# Side-chain replacements in a minibinder against ribosomal protein uS8

The target is the bacterial small ribosomal subunit protein uS8.

Target sequence: MDTIANMLTIIRNGCMAKKSEVIVQYSKINEKIIDIFKKEGFILGYEKEMKDNHPVIKVKLGYDDKKRPIINSLIRVSKPGRRVYVKHAAIQPVKRGLGVAILSTSKGVMTDKEAIKNNIGGELLCKIW

Starting binder sequence: EPTIAEELRDFAILAKVAARKLREVEEDPSLSEEEKRELARKLLERYGRIFRAFFRFFWRALQ

Backbone model:
Amino acid sequence: MDTIANMLTIIRNGCMAKKSEVIVQYSKINEKIIDIFKKEGFILGYEKEMKDNHPVIKVKLGYDDKKRPIINSLIRVSKPGRRVYVKHAAIQPVKRGLGVAILSTSKGVMTDKEAIKNNIGGELLCKIW
Amino acid sequence: EPTIAEELRDFAILAKVAARKLREVEEDPSLSEEEKRELARKLLERYGRIFRAFFRFFWRALQ
Repeated sequence: MDTIANMLTIIRNGCMAKKSEVIVQYSKINEKIIDIFKKEGFILGYEKEMKDNHPVIKVKLGYDDKKRPIINSLIRVSKPGRRVYVKHAAIQPVKRGLGVAILSTSKGVMTDKEAIKNNIGGELLCKIW
Repeated sequence: EPTIAEELRDFAILAKVAARKLREVEEDPSLSEEEKRELARKLLERYGRIFRAFFRFFWRALQ
């Protein structure tokens, strides 16, 4: 089960359907990725909630003046059956710097820019632009 | 169904994000002046469209 891929699919489908909010299942890694999405301006906010005794994350989606989603693309990179790791020197800009890559490192979940600044590599989880 | 207060908070957050991204482009020593101009233009176009959506909401809500 790839909980990251499930979350990204729910967000992608919600954006395509022009929803104001979507509900994704809670996990520590999902919350860390969502927090980066908020800090990088790809979502408007999120709240951790309980639904039927299960923790979930409610994600507020944003759109431009032509109803195009703020999020242009969501790419799952490393998967349970095929992990992808990169060294900090091999990290490439996402969409020429308009997007971010999210890595799981020994120092935590962080953006490509943070990983380069800390001279640390990790598992390349996903990309967003 | 967002409130005016909720939309203002979201606008302020995105404005801070846009400002930070523009500063990062201007301060990036690995970019040529032409690359800085092109990235800044793309950022301004992207956030301009997002901000226009907020301003249309505010205008409509105040009428």

All structures and binding outcomes described here are computed predictions, not measurements.

1. The first step applies R46V+R49E to the starting design, which is the parent until a variant surpasses it. On binder helix 2, R46 hydrogen-bonds to the backbone of target I70 and L98, while R49 meets target D64, D65 and R68. Relative to the parent, the pair lowers predicted affinity. No reliable complex emerges, perhaps because these arginine contacts are lost, though neither replacement can be singled out.

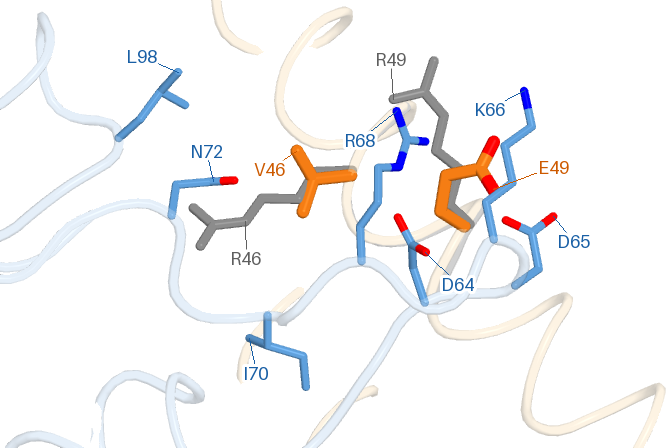
R46V+R49E laid onto the parent's pose near target D64, R68, I70 and L98, with old side chains gray, new ones orange and target residues blue. The close-ups each come from a single predicted structure, whose polar contacts are dashed; only those that persist from model to model count as bonds in the text.

2. V17N replaces a helix 1 valine that rests against target E40 and G41. The variant is predicted to bind less strongly than the parent. Its placement is uncertain; polar asparagine probably fits this close contact less well than a nonpolar group.

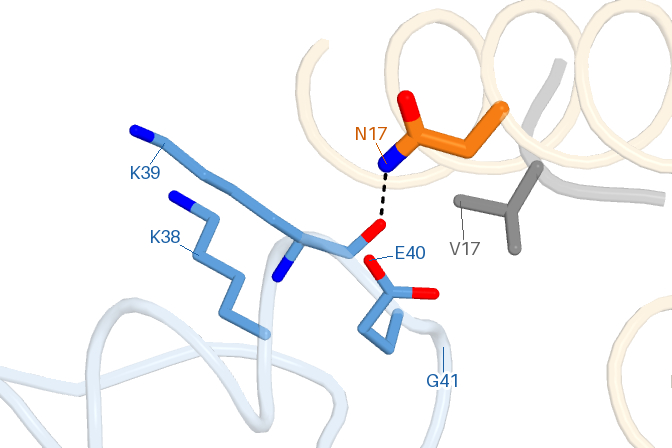
V17N beside target K39, E40 and G41.

3. Y47V changes a helix 2 tyrosine that only grazes target E40. The predicted outcome for binding is a decline, with no dependable docking. So faint a contact does not explain the loss, although the ring may help support the binder's helices.

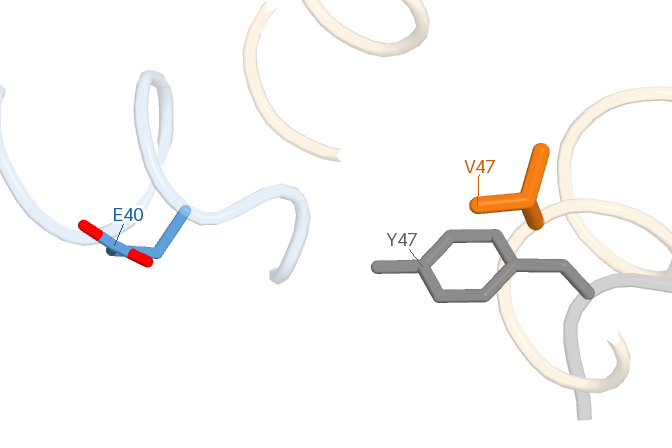
Y47V beside target E40.

4. K42A+R46K alters helix 2, where K42 lies against target L98 and R46 bonds to the backbone of target I70 and L98. The pair is a predicted winner and becomes the parent. A42 only brushes L98, and K46 lightly meets target F42 and I70, but binder E38 gains a salt bridge to target R96. Removing K42 may free E38 to pair with the target, though the replacements are not tested separately.

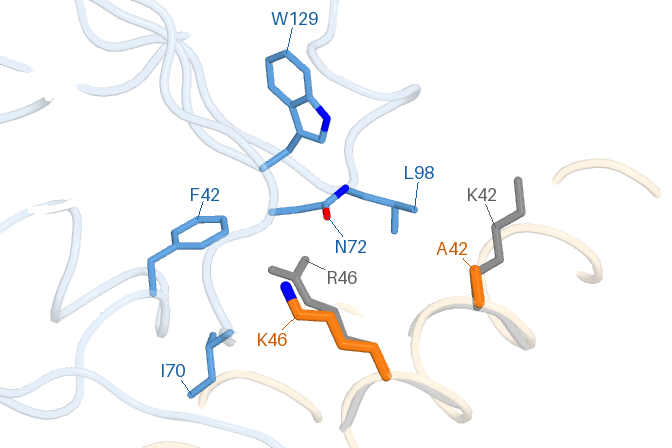
K42A+R46K near target F42, I70 and L98.

5. L14Y replaces a helix 1 leucine seated against target G41 and L44. This form performs worse than the parent in the prediction and finds no convincing placement. Glycine lets a partner approach the backbone closely, so there may be too little room for a tyrosine ring.

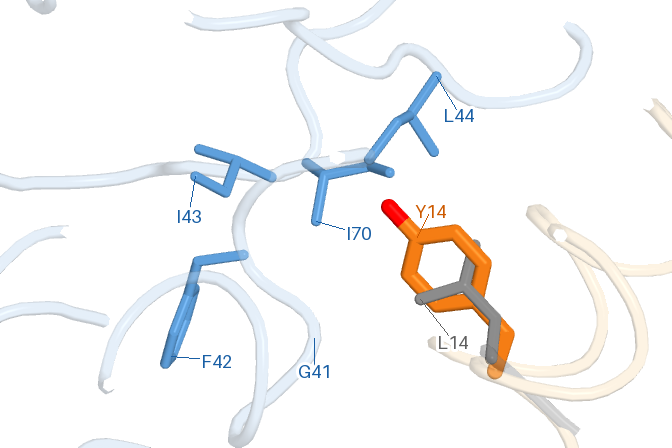
L14Y near target G41, F42 and L44.

6. R52K+R56H changes two helix 2 partners of target D65: R52 forms a salt bridge with it, and R56 bonds to its backbone. The computed verdict is impaired binding. The docking is unresolved, but the shorter side chains may reach D65 poorly, and histidine is usually uncharged.

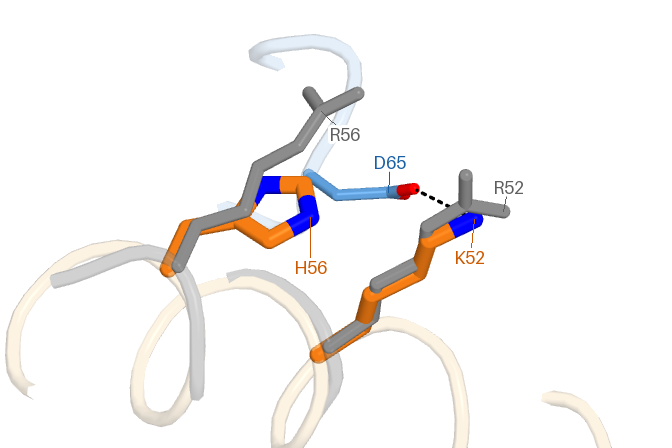
R52K+R56H beside target D65.

7. D10T+V17A alters helix 1, where D10 pairs with target K60 and V17 touches target E40 and G41. Predicted affinity falls below the parent's. T10 now meets target L44, A17 keeps only E40, and binder K21 gains a salt bridge to E40. Binder L14 and I50 lose target L44 and D64, respectively. The missing K60 bridge and looser packing probably outweigh the gains.

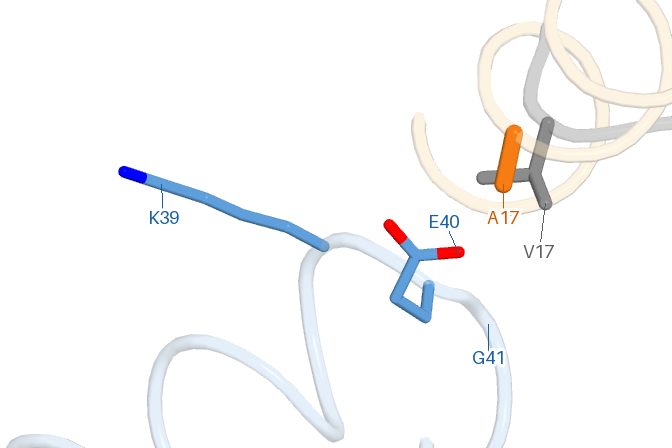
V17A beside target K39, E40 and G41.

8. Y47Q revisits the tyrosine at the edge of target E40. The variant is predicted to bind far less strongly than the parent, and its position is unreliable. Neither nonpolar valine nor polar glutamine substitutes for tyrosine, suggesting that the aromatic ring matters beyond its visible contact.

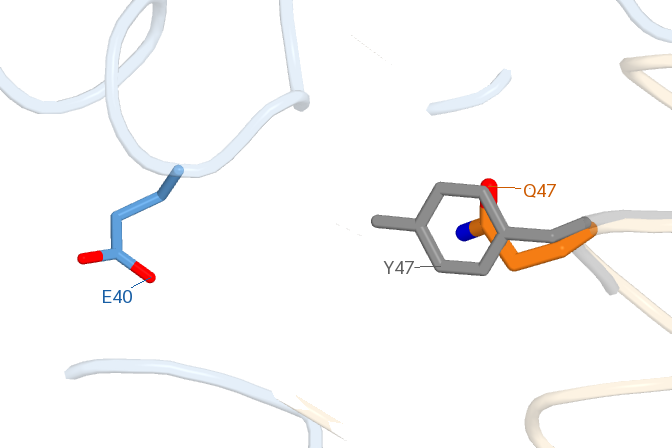
Y47Q beside target E40.

9. R49Y replaces an arginine that forms a salt bridge with target D64, shares a backbone hydrogen bond with target D65 and lies against target R68. The predicted outcome is a steep decline, with no credible complex. Pairing with D64 seems to be worth more than relieving any repulsion from R68.

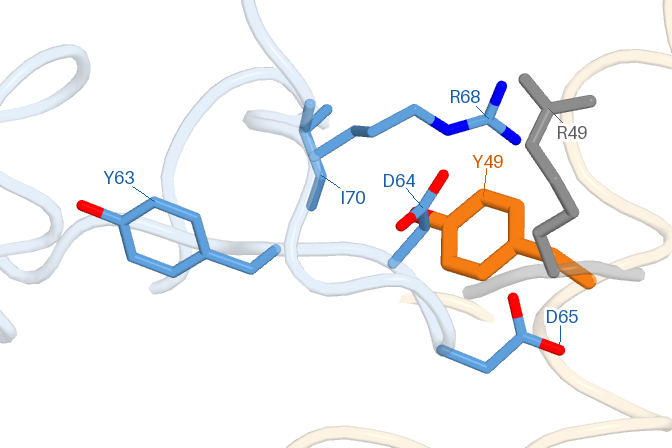
R49Y near target D64, D65 and R68.

10. K21L+I50V spans both helices: K21 bonds to the backbone of target E40, and I50 sits against target D64 and I70. The pair is a predicted loser by a wide margin, leaving the docking undefined. Leucine cannot donate a side-chain hydrogen bond and valine fills less space, so either could be responsible.

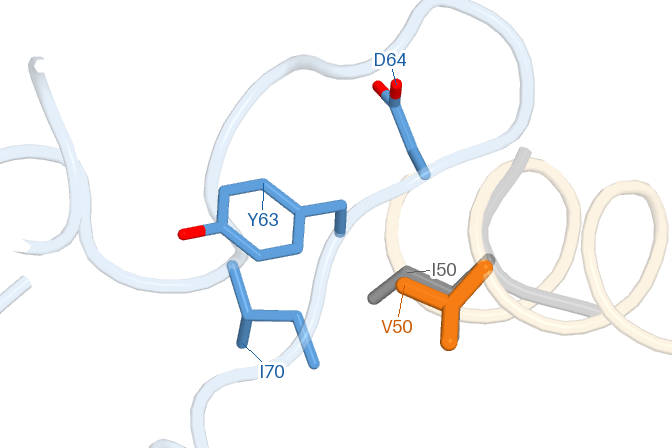
I50V near target Y63, D64 and I70.

11. R49K exchanges the arginine paired with target D64 for another positive residue. This form is predicted to perform worse than the parent. K49 retains the packing and backbone bond but lacks the D64 salt bridge, while binder K21 gains a bridge to target E40. Charge alone appears insufficient; arginine's longer reach and broad guanidinium group probably suit D64 better.

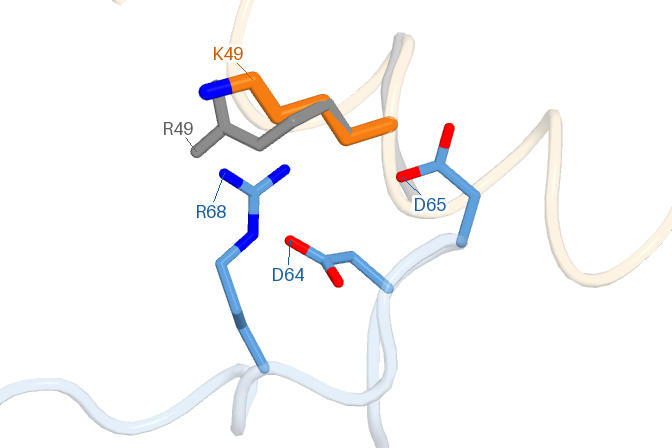
R49K near target D64, D65 and R68.

12. In I4L+V17I+E26A+R56K, I4 and E26 have no lasting target contact, V17 touches target E40 and G41, and R56 bonds to the backbone of target D65. The predicted verdict is impairment. Without a trustworthy complex, the cause cannot be assigned to any one replacement.

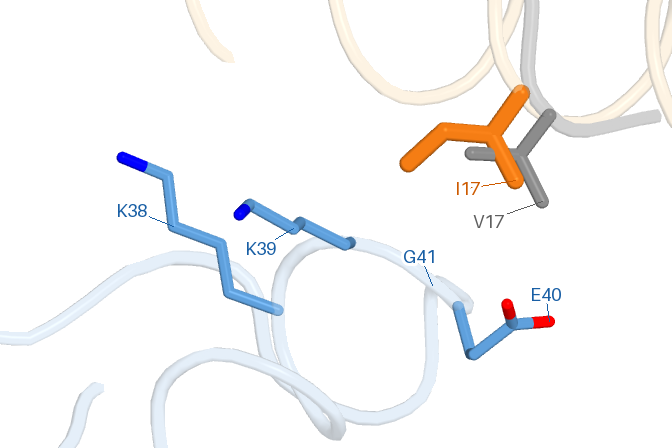
V17I near target K39, E40 and G41.

13. A42K+R60E restores lysine where alanine skims target L98 and reverses the charge of helix 2 residue R60, which has no stable target partner. The pair lowers predicted affinity from the parent's level. K42 again lies against L98, E60 stays unengaged, and binder E38 loses its bridge to target R96. This mirrors step 4 and suggests that K42 competes for E38, although R60E may contribute.

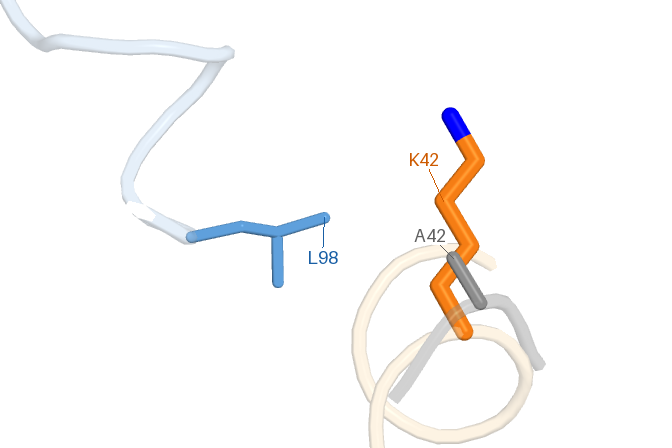
A42K beside target L98.

14. I13E places an acid on helix 1, where isoleucine makes no persistent target contact. The variant is predicted to bind far more strongly and becomes the parent. E13 forms a salt bridge with target K38, binder K21 gains one with target E40, and binder R49 no longer rests against target R68. The likely benefit is a new charge pair from a previously idle position.

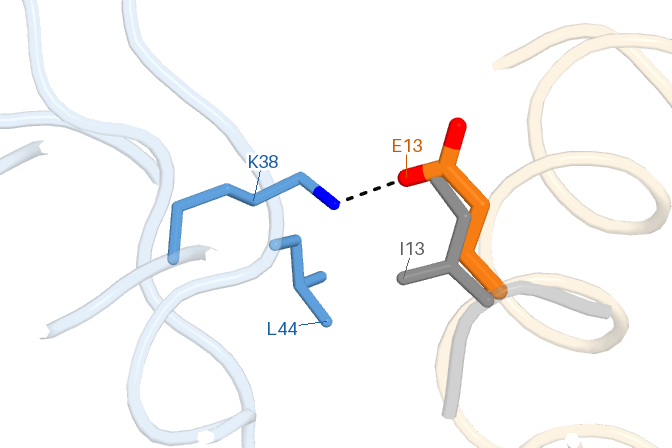
I13E near target K38 and L44.

15. R20M+R49E+A53L+R56L affects both helices. R20 bonds to the backbone of target K39 and pairs with target E40, while R49, A53 and R56 cover target D64 and D65. Predicted binding declines sharply, and no reliable arrangement is found. Removing three arginines and adding an acid probably suits these acidic patches poorly, and L53 may add crowding.

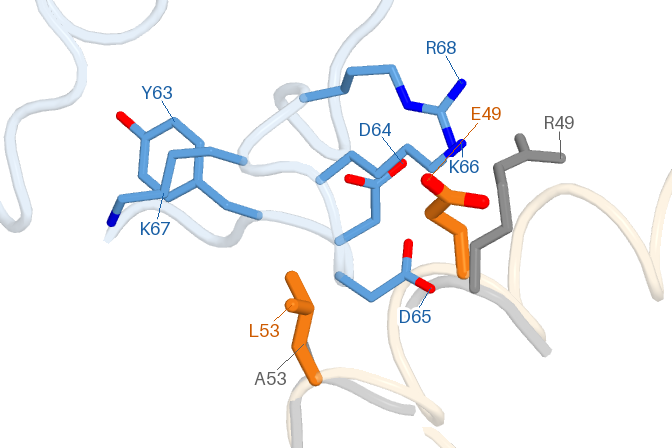
R49E+A53L laid onto the parent's pose near target D64, D65 and R68.

16. In E7A+V17I+A18V+R56K, E7 grazes target K60, V17 touches target E40 and G41, A18 has no regular partner, and R56 bonds to the backbone of target D65. The set is a predicted winner and becomes the parent. I17 extends its contact to target K39, K56 touches D65 without the bond, and A7 and V18 are unengaged. Binder K46 now lies against target I70 and bonds to its backbone, and binder L39 reaches target G97; binder L14 and E24 lose target L44 and K113, respectively. Broader packing may help, but V17I and R56K also appear in step 12, so their value probably depends on context.

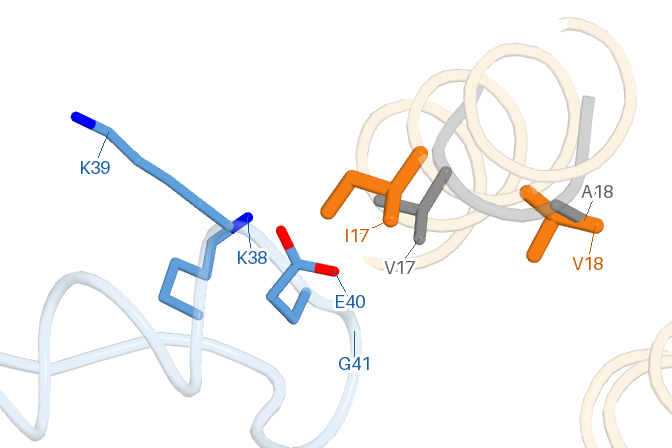
V17I+A18V near target K39, E40 and G41.

17. I17R replaces the isoleucine lying across target K39, E40 and G41. This form is predicted to perform far worse than the parent. R17 bonds to the K39 backbone and pairs with E40, but the binder shifts. Binder D10 switches from target K60 to K38, E13 loses its K38 bridge, and L14 leaves G41. Although binder E24 and L39 regain target K113 and R96, accommodating the long arginine appears to disrupt a better network.

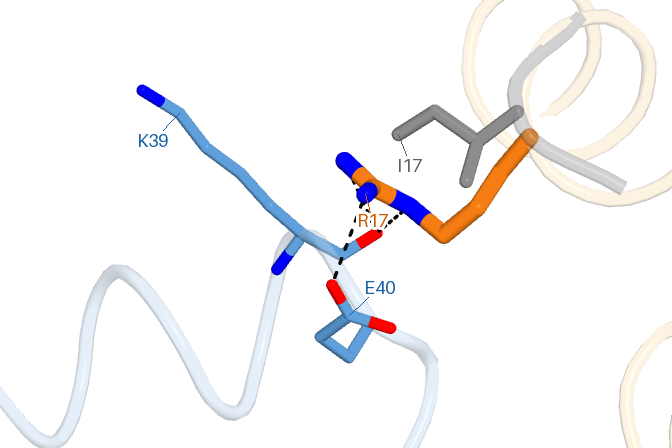
I17R near target K39 and E40, with the parent laid onto the new pose.

The best design comes from step 16. It carries E7A+I13E+V17I+A18V+K42A+R46K+R56K, has a confidently modelled interface and is predicted to bind far better than the start.

Final binder sequence: EPTIAEALRDFAELAKIVARKLREVEEDPSLSEEEKRELARALLEKYGRIFRAFFKFFWRALQ

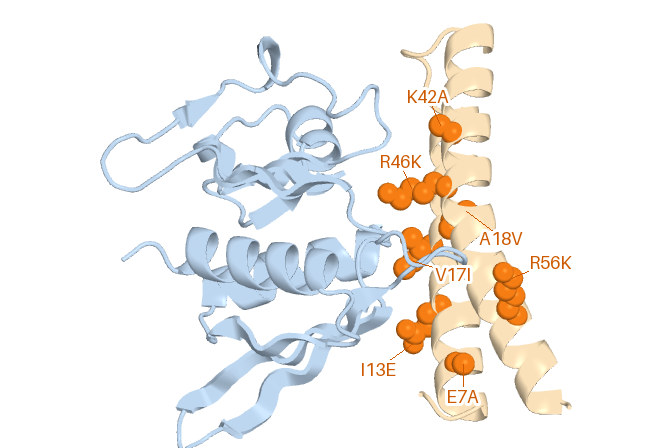
The final complex, with the target pale blue, the binder pale orange and side chains that differ from the start as orange spheres.

On binder helix 1, the predictions favor charged residues surrounding a nonpolar center. Acids at 10 and 13 pair with target K60 and K38, and bases at 20 and 21 engage target E40. Between them, leucine at 14 and isoleucine or valine at 17 cover target G41.

On helix 2, the favored design sets L39, a small A42 and L43 against target L98, with K46 and I50 at target I70 and F54 at target L44. Tyrosine is preferred at 47, where it bonds to the backbone of target G41 in the final complex. Target D64 and D65 favor positive partners: arginine specifically at 49, with R52 and a base at 56.

The predictions argue against a bulky ring at 14, polar or long charged residues at 17, loss of the ring at 47, and removal of positive charge opposite the target's acids.